# An antibody Fv against ribosomal protein L22: reading the interface

The surface this antibody covers on 50S ribosomal protein L22 from Cytomitobacter has three parts: a helical face mixing nonpolar and acidic side chains, a loop with an aspartate between glycines, and an edge where the two ends of the chain meet. The structures and binding effects described here are a model's predictions, plausible guesses that have not been measured.

Target: MINRFVVAKSNKIYGKPFCFQMIARSMSGCDAHRVVGALDHMPGKYARILKTLVDSAIANAMDKGIDGSLIVDEVVVGRGKYLKRIEFKGRGRVGTKYRPFSNIRVVLKNV

Starting design: VH: EVQLVQSGAEVKKPGASVKVSCKASGYIFTYDYMHWVRQAPGQGLEWMGRINTRKGKTNYAQKFQGRVTMTRDTSISTAYMELSRLRSDDTAVYYCAREDLRYWGQGTLVTVSS VL: QSVLTQPPSVSEAPRQRVTISCSGSSSNIGVEDVHWYQQLPGKAPKLLIYYNNKRPAGVSDRFSGSKSGTSASLAISGLQSEDEADYYCAAPDSSTETWVFGGGTKLTVL

Folding the sequences together gives this model.
């Protein structure tokens, strides 16, 4: 049985899961080459990080000797831990600062 | 639009070498293997080998081991196939192809004659 | 010498159905997917069927493929004169880490 799926994942990525999910929703079902091209034209760290993951998944496929068309089968964005931080806002006030982290899994399918 | 454009026809003498180029456009060159397939006049298709364009690793058909060299230049999105110690039975049309042989170049006629 | 075995030729009348066989081994067709190519006279090969039974965009549903065991089959229904061509099967070979072709089948529409 031929394994037609290839995975790349990265955990504890600094970034909001919602922002990754907004981009990821448009990736599913699309040709991986086109997805990388589209992400390359988008500004911001969220696009860059997703592009790097798709590139890694493609490299993993080639390392396995997989040839042919690759589509994005799914992009799973999970909520990672957040880092709670106390900051002082002056005049005796105290605020809370959150540093969100995400876990991302990109699955490509050889079609 | 995916395009694979090959170098022009060549005439060679026995014992010489030939190097055929295949320039790719319309996709990210380093995301796919490049294959080379030949077809002698009136004969069937014969797979020669492939190259991982990202890392340069090659796989050759046993028949061509020791005579074929496949390379690429990622800066110009071009793959190369060089066949050495040519014989008259190497006369063929040479094709590059990608994506499980889905997209093919136009072919390059190499004629080996004395 | 092709690694995959195809009949050298097949023929059938217009509007009828023809099948083209492709016989391989446990190291290729038995464990790998089969692809089919159509080659019109003087042209480069064109992908017709990939991954045993899938058609690329623009290929008529008159063409279908199947695989069973170490053999594959291309079926062409509703034969038309423009279907006259050479047809090749191909597959990876896991034992050699190479690709192998069939010898080709010339289809004649009578």
């Amino acid at each position: 049985m031929i394994n037609r799926f290839v995975v790349a994942k990265s955990n504890k990525i600094y970034g909001k899961p919602f922002c990754f999910q907004m981009i990821a929703r448009s990736m599913s079902g699309c040709d991986a080459h086109r997805v990388v091209g589209a992400l390359d034209h988008m500004p911001g760290k969220y696009a860059r990080i997703l592009k790097t993951l798709v590139d890694s998944a493609i490299a993993n496929a080639m390392d396995k000797g997989i040839d042919g068309s690759l589509i994005v089968d799914e992009v799973v964005v999970g909520r990672g831990k957040y880092l709670k931080r106390i900051e002082f806002k002056g005049r005796g006030r105290v605020g809370t600062k959150y540093r969100p982290f995400s876990n991302i899994r990109v699955v490509l399918k050889n079609v | 639009e995916v395009q694979l454009v090959q170098s022009g026809a060549e005439v060679k003498k026995p014992g010489a070498s030939v190097k055929v180029s295949c320039k790719a456009s319309g996709y990210i060159f380093t995301y796919d293997y490049m294959h080379w397939v030949r077809q002698a006049p009136g004969q069937g298709l014969e797979w020669m080998g492939r190259i991982n364009t990202r890392k340069g690793k090659t796989n050759y058909a046993q028949k061509f081991q020791g005579r074929v060299t496949m390379t690429r230049d990622t800066s110009i999105s071009t793959a190369y196939m060089e066949l050495s110690r040519l014989r008259s039975d190497d006369t063929a049309v040479y094709y590059c192809a990608r994506e499980d042989l889905r997209y093919w170049g136009q072919g390059t006629l190499v004629t080996v004659s004395s | 010498q092709s690694v995959l075995t195809q009949p050298p030729s097949v023929s059938e009348a217009p509007r009828q159905r023809v099948t083209i066989s492709c016989s391989g081994s446990s190291s290729n067709i038995g464990v790998e997917d089969v692809h089919w190519y159509q080659q019109l006279p003087g042209k480069a090969p064109k992908l017709l069927i990939y991954y045993n039974n899938k058609r690329p965009a623009g290929v008529s549903d008159r063409f279908s493929g199947s695989k069973s065991g170490t053999s594959a089959s291309l079926a062409i229904s509703g034969l038309q004169s423009e279907d006259e061509a050479d047809y090749y099967c191909a597959a990876p070979d896991s034992s050699t880490e190479t690709w192998v072709f069939g010898g080709g089948t010339k289809l004649t529409v009578l």

Binder residues carry VH or VL and are numbered sequentially along each chain; residues without a prefix belong to the target. At the start, CDR-H1 and CDR-H2 cover the helical face, including H33, V36, D55, M62 and D63. All three VH loops meet the stretch from G65 to S69, while VL reaches I2, R4, N110 and V111. Each round alters the baseline, the best design so far.

## The loop around D67

Round 1 combines VH R50->T and VH E99->Y. The arginine forms a salt bridge with D67 and a hydrogen bond to the G65 backbone, while the glutamate lies against G68 and bonds to S69. The pair is strongly disfavored by the calculation. No reliable pose emerges, so lost charge pairing and crowding by tyrosine are only possible explanations.

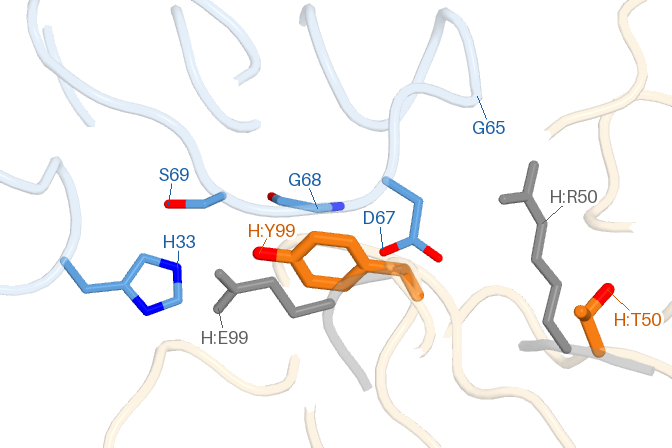
VH R50->T and VH E99->Y, overlaid on the earlier pose near G65, D67 and S69, with old side chains gray, new ones orange and target residues blue. Here and below, any dashes link polar atoms that lie close in one sampled model; a bond that most other predictions lack is treated as absent in the text.

Round 2 makes VH D100->S. The aspartate rests against D67 and G68 and bonds to D67 through its own backbone, bringing two negative charges close. The variant is predicted to bind more tightly and becomes the baseline. Serine keeps that bond and adds one to the D67 backbone, probably while relieving the repulsion.

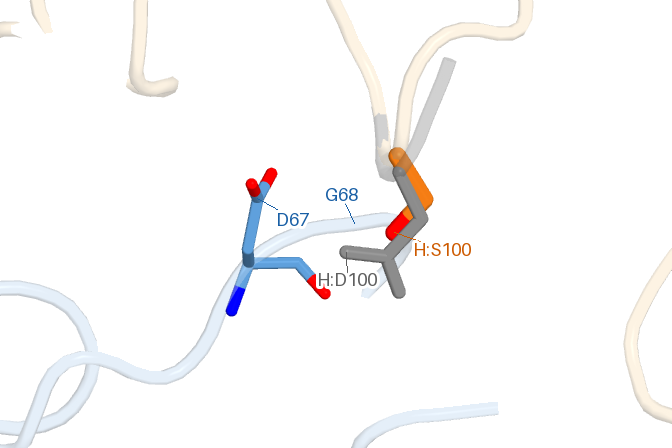
VH D100->S beside D67 and G68.

## The target's C-terminus

Round 3 tries VL Y51->F, removing the hydroxyl from a tyrosine that touches V111 and hydrogen bonds to N110 and the V111 backbone. Predicted binding is about the same, so the baseline stays. Phenylalanine lies against both residues without either bond, suggesting that these bonds add little over what water could supply.

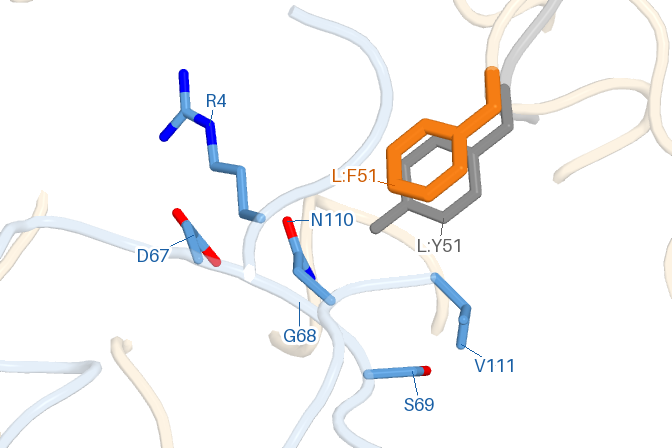
VL Y51->F near R4, N110 and V111.

## Where the helical face meets the loop

Round 4 pairs VH I28->T with VH Y33->I. The isoleucine touches target H33; the tyrosine spans M62, G65 and D67 and bonds to the M62 backbone. Together the changes are predicted to impair binding. VH T28 has no lasting contact, VH I33 reaches only G65 and D67, and VH R50 loses its salt bridge. The smaller side chains may leave the helical face poorly covered.

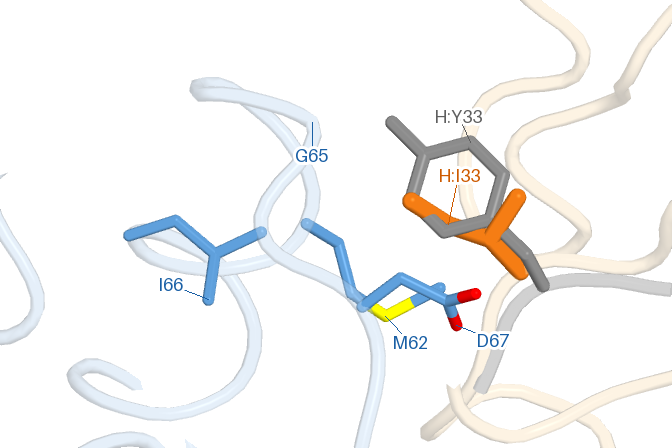
VH Y33->I beside M62, G65 and D67.

Round 5 introduces VH D32->T and VH R54->Q. The aspartate sits near the like charge of D67, and the arginine pairs with D55 while lying across A59 and M62. The prediction is essentially unchanged, and neither change is kept. VH T32 grazes H33 and M62, VH Q54 retains only M62, and new bonds form to S69. These bonds and reduced repulsion might offset the lost salt bridge.

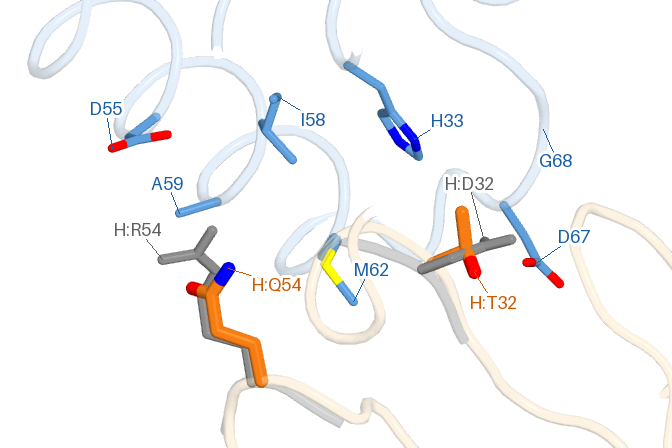
VH D32->T and VH R54->Q with H33, D55, M62 and D67.

Round 6 makes VH Y27->E and VH T30->F, at residues that only brush H33 and M62, respectively. This design comes out far behind in the prediction. Neither new side chain gains a contact, while VH Y31 loses its bond to D55 and VH E99 leaves G68. The old residues' slight contacts cannot explain so large an effect; perhaps they help shape CDR-H1.

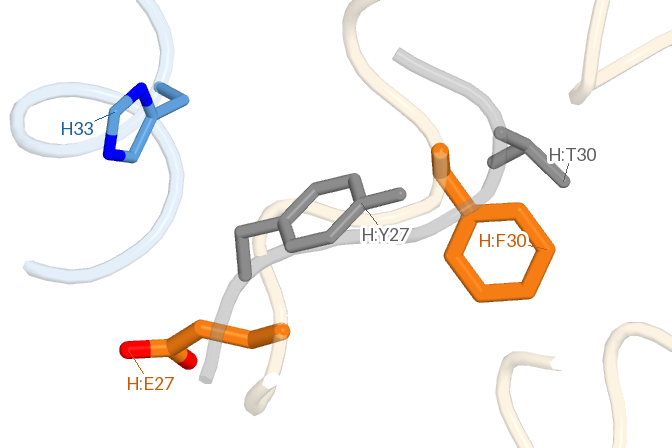
VH Y27->E and VH T30->F near target H33.

Round 7 combines VH Y31->K and VH S100->L. The tyrosine nestles among H33, V36, D55 and I58 and bonds to D55, while the serine bonds to D67. The variant is predicted to bind far more weakly and cannot be placed with confidence. Lysine lacks a ring's broad surface and leucine lacks a hydroxyl, so either could be responsible.

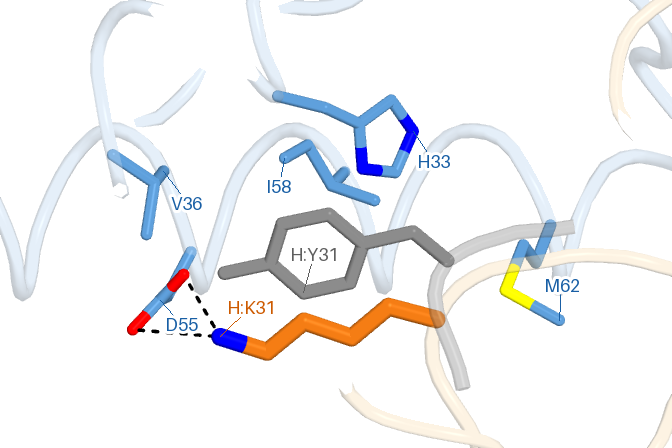
VH Y31->K among H33, V36, D55 and I58.

Round 8 tests VH Y33->N and VH R50->S, replacing the ring over M62, G65 and D67 and the arginine that bonds to G65 and D67. The changes are predicted to diminish binding. Asparagine touches only M62, serine finds no steady partner, and the VH S100 backbone lets go of D67. A new bond from VH N52 to D63 apparently cannot make up for the looser hold on the loop.

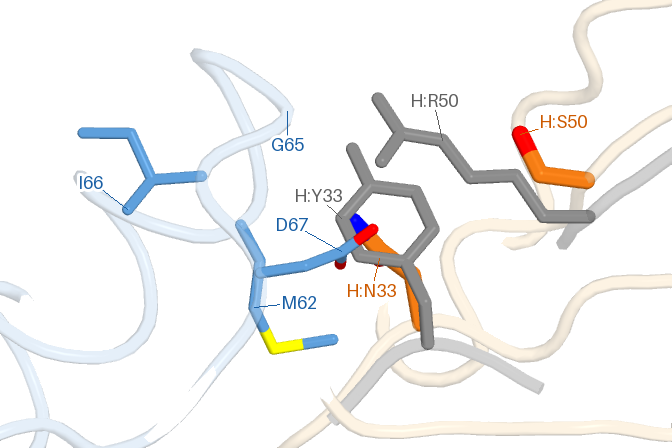
VH Y33->N and VH R50->S near M62, G65 and D67.

## The flanks of the site

Round 9 joins VH Y31->S to VL Y51->R. The first tyrosine contacts H33, V36, D55 and I58, and the second bonds to N110 and V111. The calculation disfavors the pair. Serine merely skims the helical face, and arginine touches V111 without the bonds. Losing the VH ring removes the most contact and is the likelier cause, though this round alone cannot separate the two.

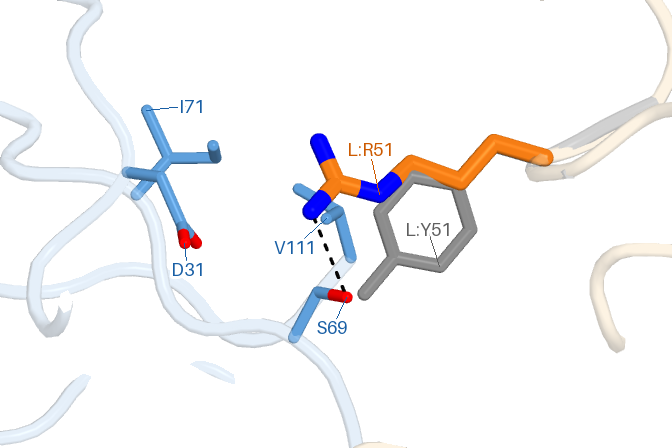
VL Y51->R near S69, I71 and V111, with the old binder overlaid on the new pose.

Round 10 makes VH R54->G and VH K55->N, replacing the salt-bridge partners of D55 and D63. Binding is predicted to be weaker. Glycine only grazes M62 and asparagine D63, although VH R102 gains bonds to S69 and V111. This acidic helix seems to suit long, positive side chains, and glycine may also loosen CDR-H2.

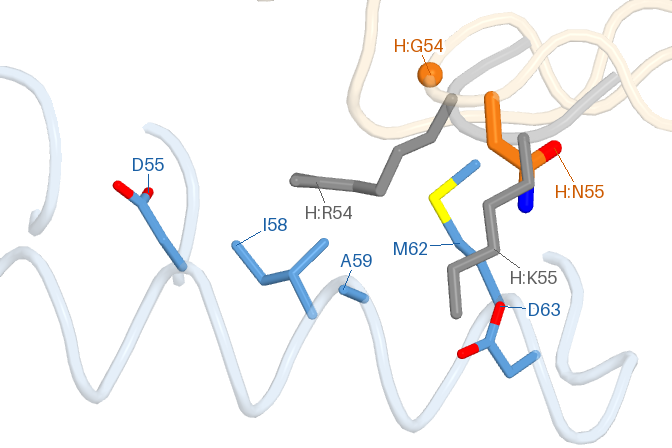
VH R54->G and VH K55->N facing D55, M62 and D63.

Round 11 changes one residue, VH R102->T, which has no consistent target contact in the baseline. It comes out behind in the prediction. Threonine makes no steady contact either, but VH I28 slips from target H33 and VH H35 no longer presses against D67. The effect looks indirect, perhaps through the shape of CDR-H3.

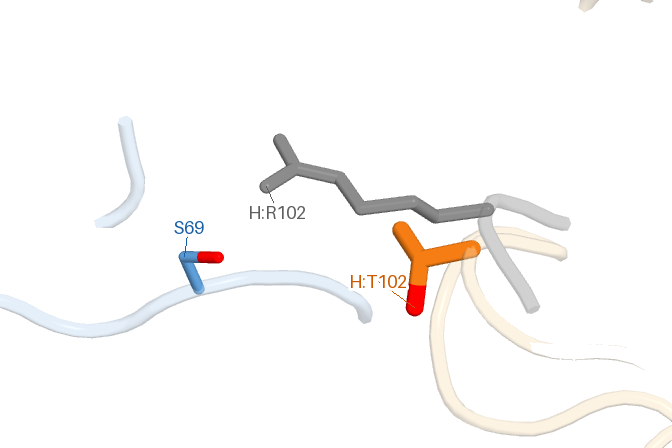
VH R102->T near S69.

## Around M62 and its neighbors

Round 12 brings VH Y33->F and VH E99->N. The tyrosine covers M62, G65 and D67 and bonds to the M62 backbone; the glutamate contacts G68 and S69. The pair is predicted to improve binding and joins VH S100 in the baseline. Phenylalanine covers the same residues without the bond, asparagine still bonds to S69, and VH R102 reaches the V111 backbone. The hydroxyl thus appears dispensable. Removing another acid near D67 may help, but neither change is tested alone.

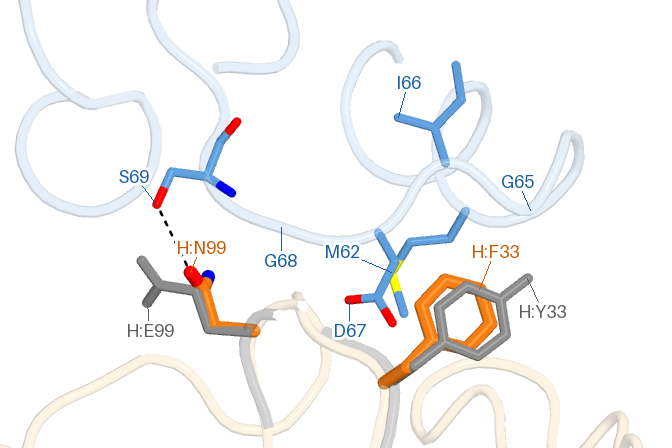
VH Y33->F and VH E99->N with M62, D67, G68 and S69.

Round 13 tries VH Y31->D and VH F33->L. One ring lies on H33, V36, D55 and I58, the other on M62, G65 and D67. This variant is predicted to bind more weakly. Aspartate holds only H33, whereas leucine keeps the ring's partners. New hydrogen bonds form to D67, but its salt bridge with VH R50 goes. Trading a broad ring for an acid near D55 plausibly contributes to the loss.

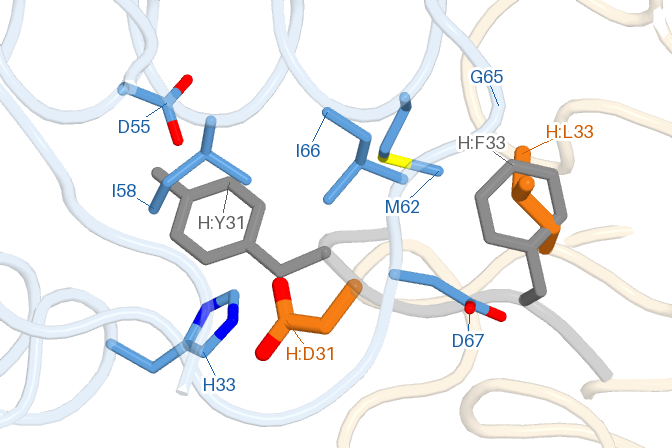
VH Y31->D and VH F33->L near H33, D55, M62 and D67.

Round 14 pairs VH I28->T with VH N52->W, whose old side chains touch V36 and M62, respectively. The changes are predicted to impair binding severely. Threonine just brushes H33. Tryptophan settles against M62 and D63, but VH R54 loses A59 and M62, and VH Y31 no longer leans on D55. The bulky ring may displace useful neighbors.

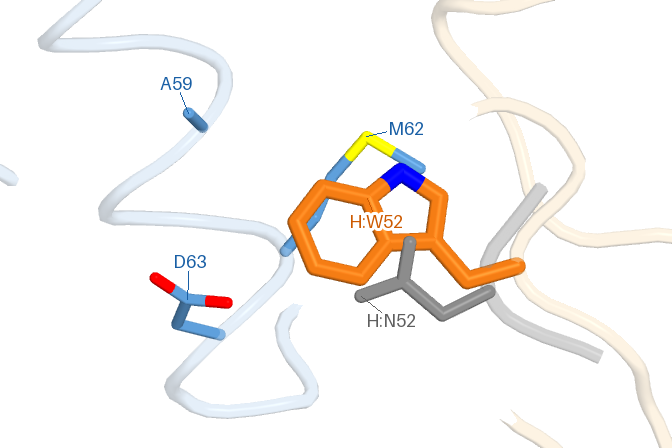
VH N52->W beside A59, M62 and D63.

Round 15 makes VH D32->E and VH T53->A. The aspartate lies near the negative D67, and the threonine lightly touches M62. The calculation favors this design, and both changes enter the baseline. Glutamate now rests against target H33, while alanine still only grazes M62. The longer acid may carry its charge away from D67, though a contribution from alanine cannot be excluded.

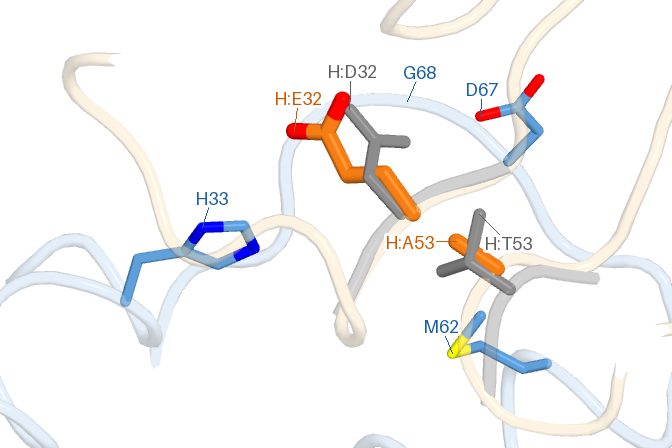
VH D32->E and VH T53->A with H33, M62 and D67.

Round 16 combines VH N52->Y, at a residue now in slight contact with M62, and VL Y50->S, at a framework residue with no regular target partner. The pair is predicted to diminish binding. The new tyrosine lies on M62, serine stays out of contact, and VH R54 again loses A59 and M62. As with tryptophan, a ring at VH 52 seems to compete for the arginine's space.

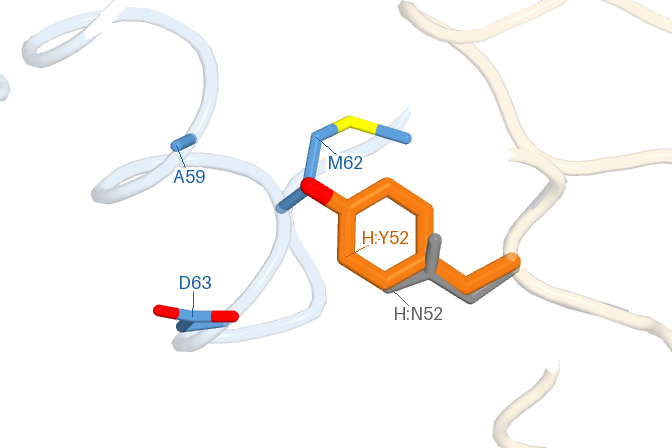
VH N52->Y beside A59, M62 and D63.

## From the chain ends to the central loop

Round 17 tests VL Y51->R alone. The tyrosine rests on R4 and V111 and bonds to N110 and the V111 backbone. The variant comes out roughly level in the prediction and is not kept. Arginine also touches R4 and V111 and bonds to the N110 backbone, perhaps balancing its like charge near R4. This tolerance points to VH Y31->S as the liability in round 9, although the baseline differs.

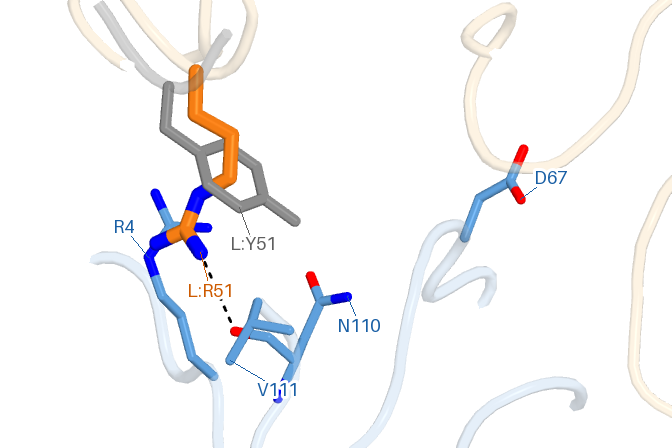
VL Y51->R with R4, N110 and V111.

Round 18 makes VH F33->V and VH R50->Y. The phenylalanine covers M62, G65 and D67, while the arginine now only skims G65 and D67. The design is predicted to bind much more weakly, with no dependable pose. Valine may be too short to span the patch, and tyrosine may fit poorly where a flexible, positive side chain sits in the baseline.

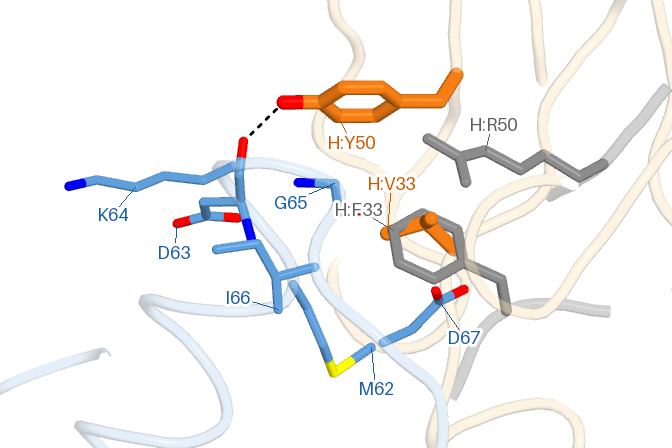
VH F33->V and VH R50->Y near M62, G65 and D67.

## The whole interface

The best design is the baseline from round 15, carrying VH D32->E, VH Y33->F, VH T53->A, VH E99->N and VH D100->S. It comes out far ahead of the start in the prediction, with a confidently modelled interface.

Final design: VH: EVQLVQSGAEVKKPGASVKVSCKASGYIFTYEFMHWVRQAPGQGLEWMGRINARKGKTNYAQKFQGRVTMTRDTSISTAYMELSRLRSDDTAVYYCARNSLRYWGQGTLVTVSS VL: QSVLTQPPSVSEAPRQRVTISCSGSSSNIGVEDVHWYQQLPGKAPKLLIYYNNKRPAGVSDRFSGSKSGTSASLAISGLQSEDEADYYCAAPDSSTETWVFGGGTKLTVL

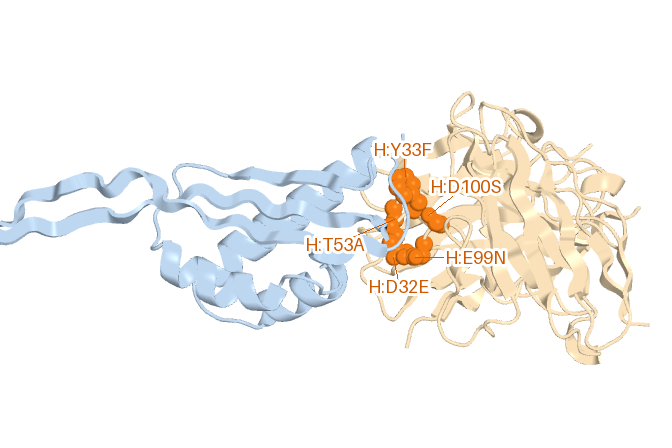
The final complex, with the target pale blue, the binder pale orange and side chains that differ from the start as orange spheres.

On the helical face, the predictions favor two rings: tyrosine at VH 31, covering H33, V36 and I58 while bonding to D55, and phenylalanine or tyrosine at VH 33, reaching from M62 to the loop. VH I28 and VH E32 add contact with target H33, and the positive VH R54 and VH K55 meet D55 and D63.

Around D67, they favor small, neutral hydrogen-bonding side chains: serine at VH 100, the one gain isolated to a single change, and asparagine at VH 99, with VH H35 also bonding to D67. At the chain ends, VL D33 pairs with R4, arginine is preferred to threonine at VH 102, and VL 51 accepts tyrosine, phenylalanine or arginine.

The predictions argue against acids close to D67, losing the ring at VH 31 or VH 33, bulky rings at VH 52, and stripping the charge from both VH 54 and VH 55. They also suggest keeping VH Y27, VH T30 and VH R50 despite their slight contacts. Most of these cautions rest on paired changes, so they apply more firmly to the combinations than to any one residue.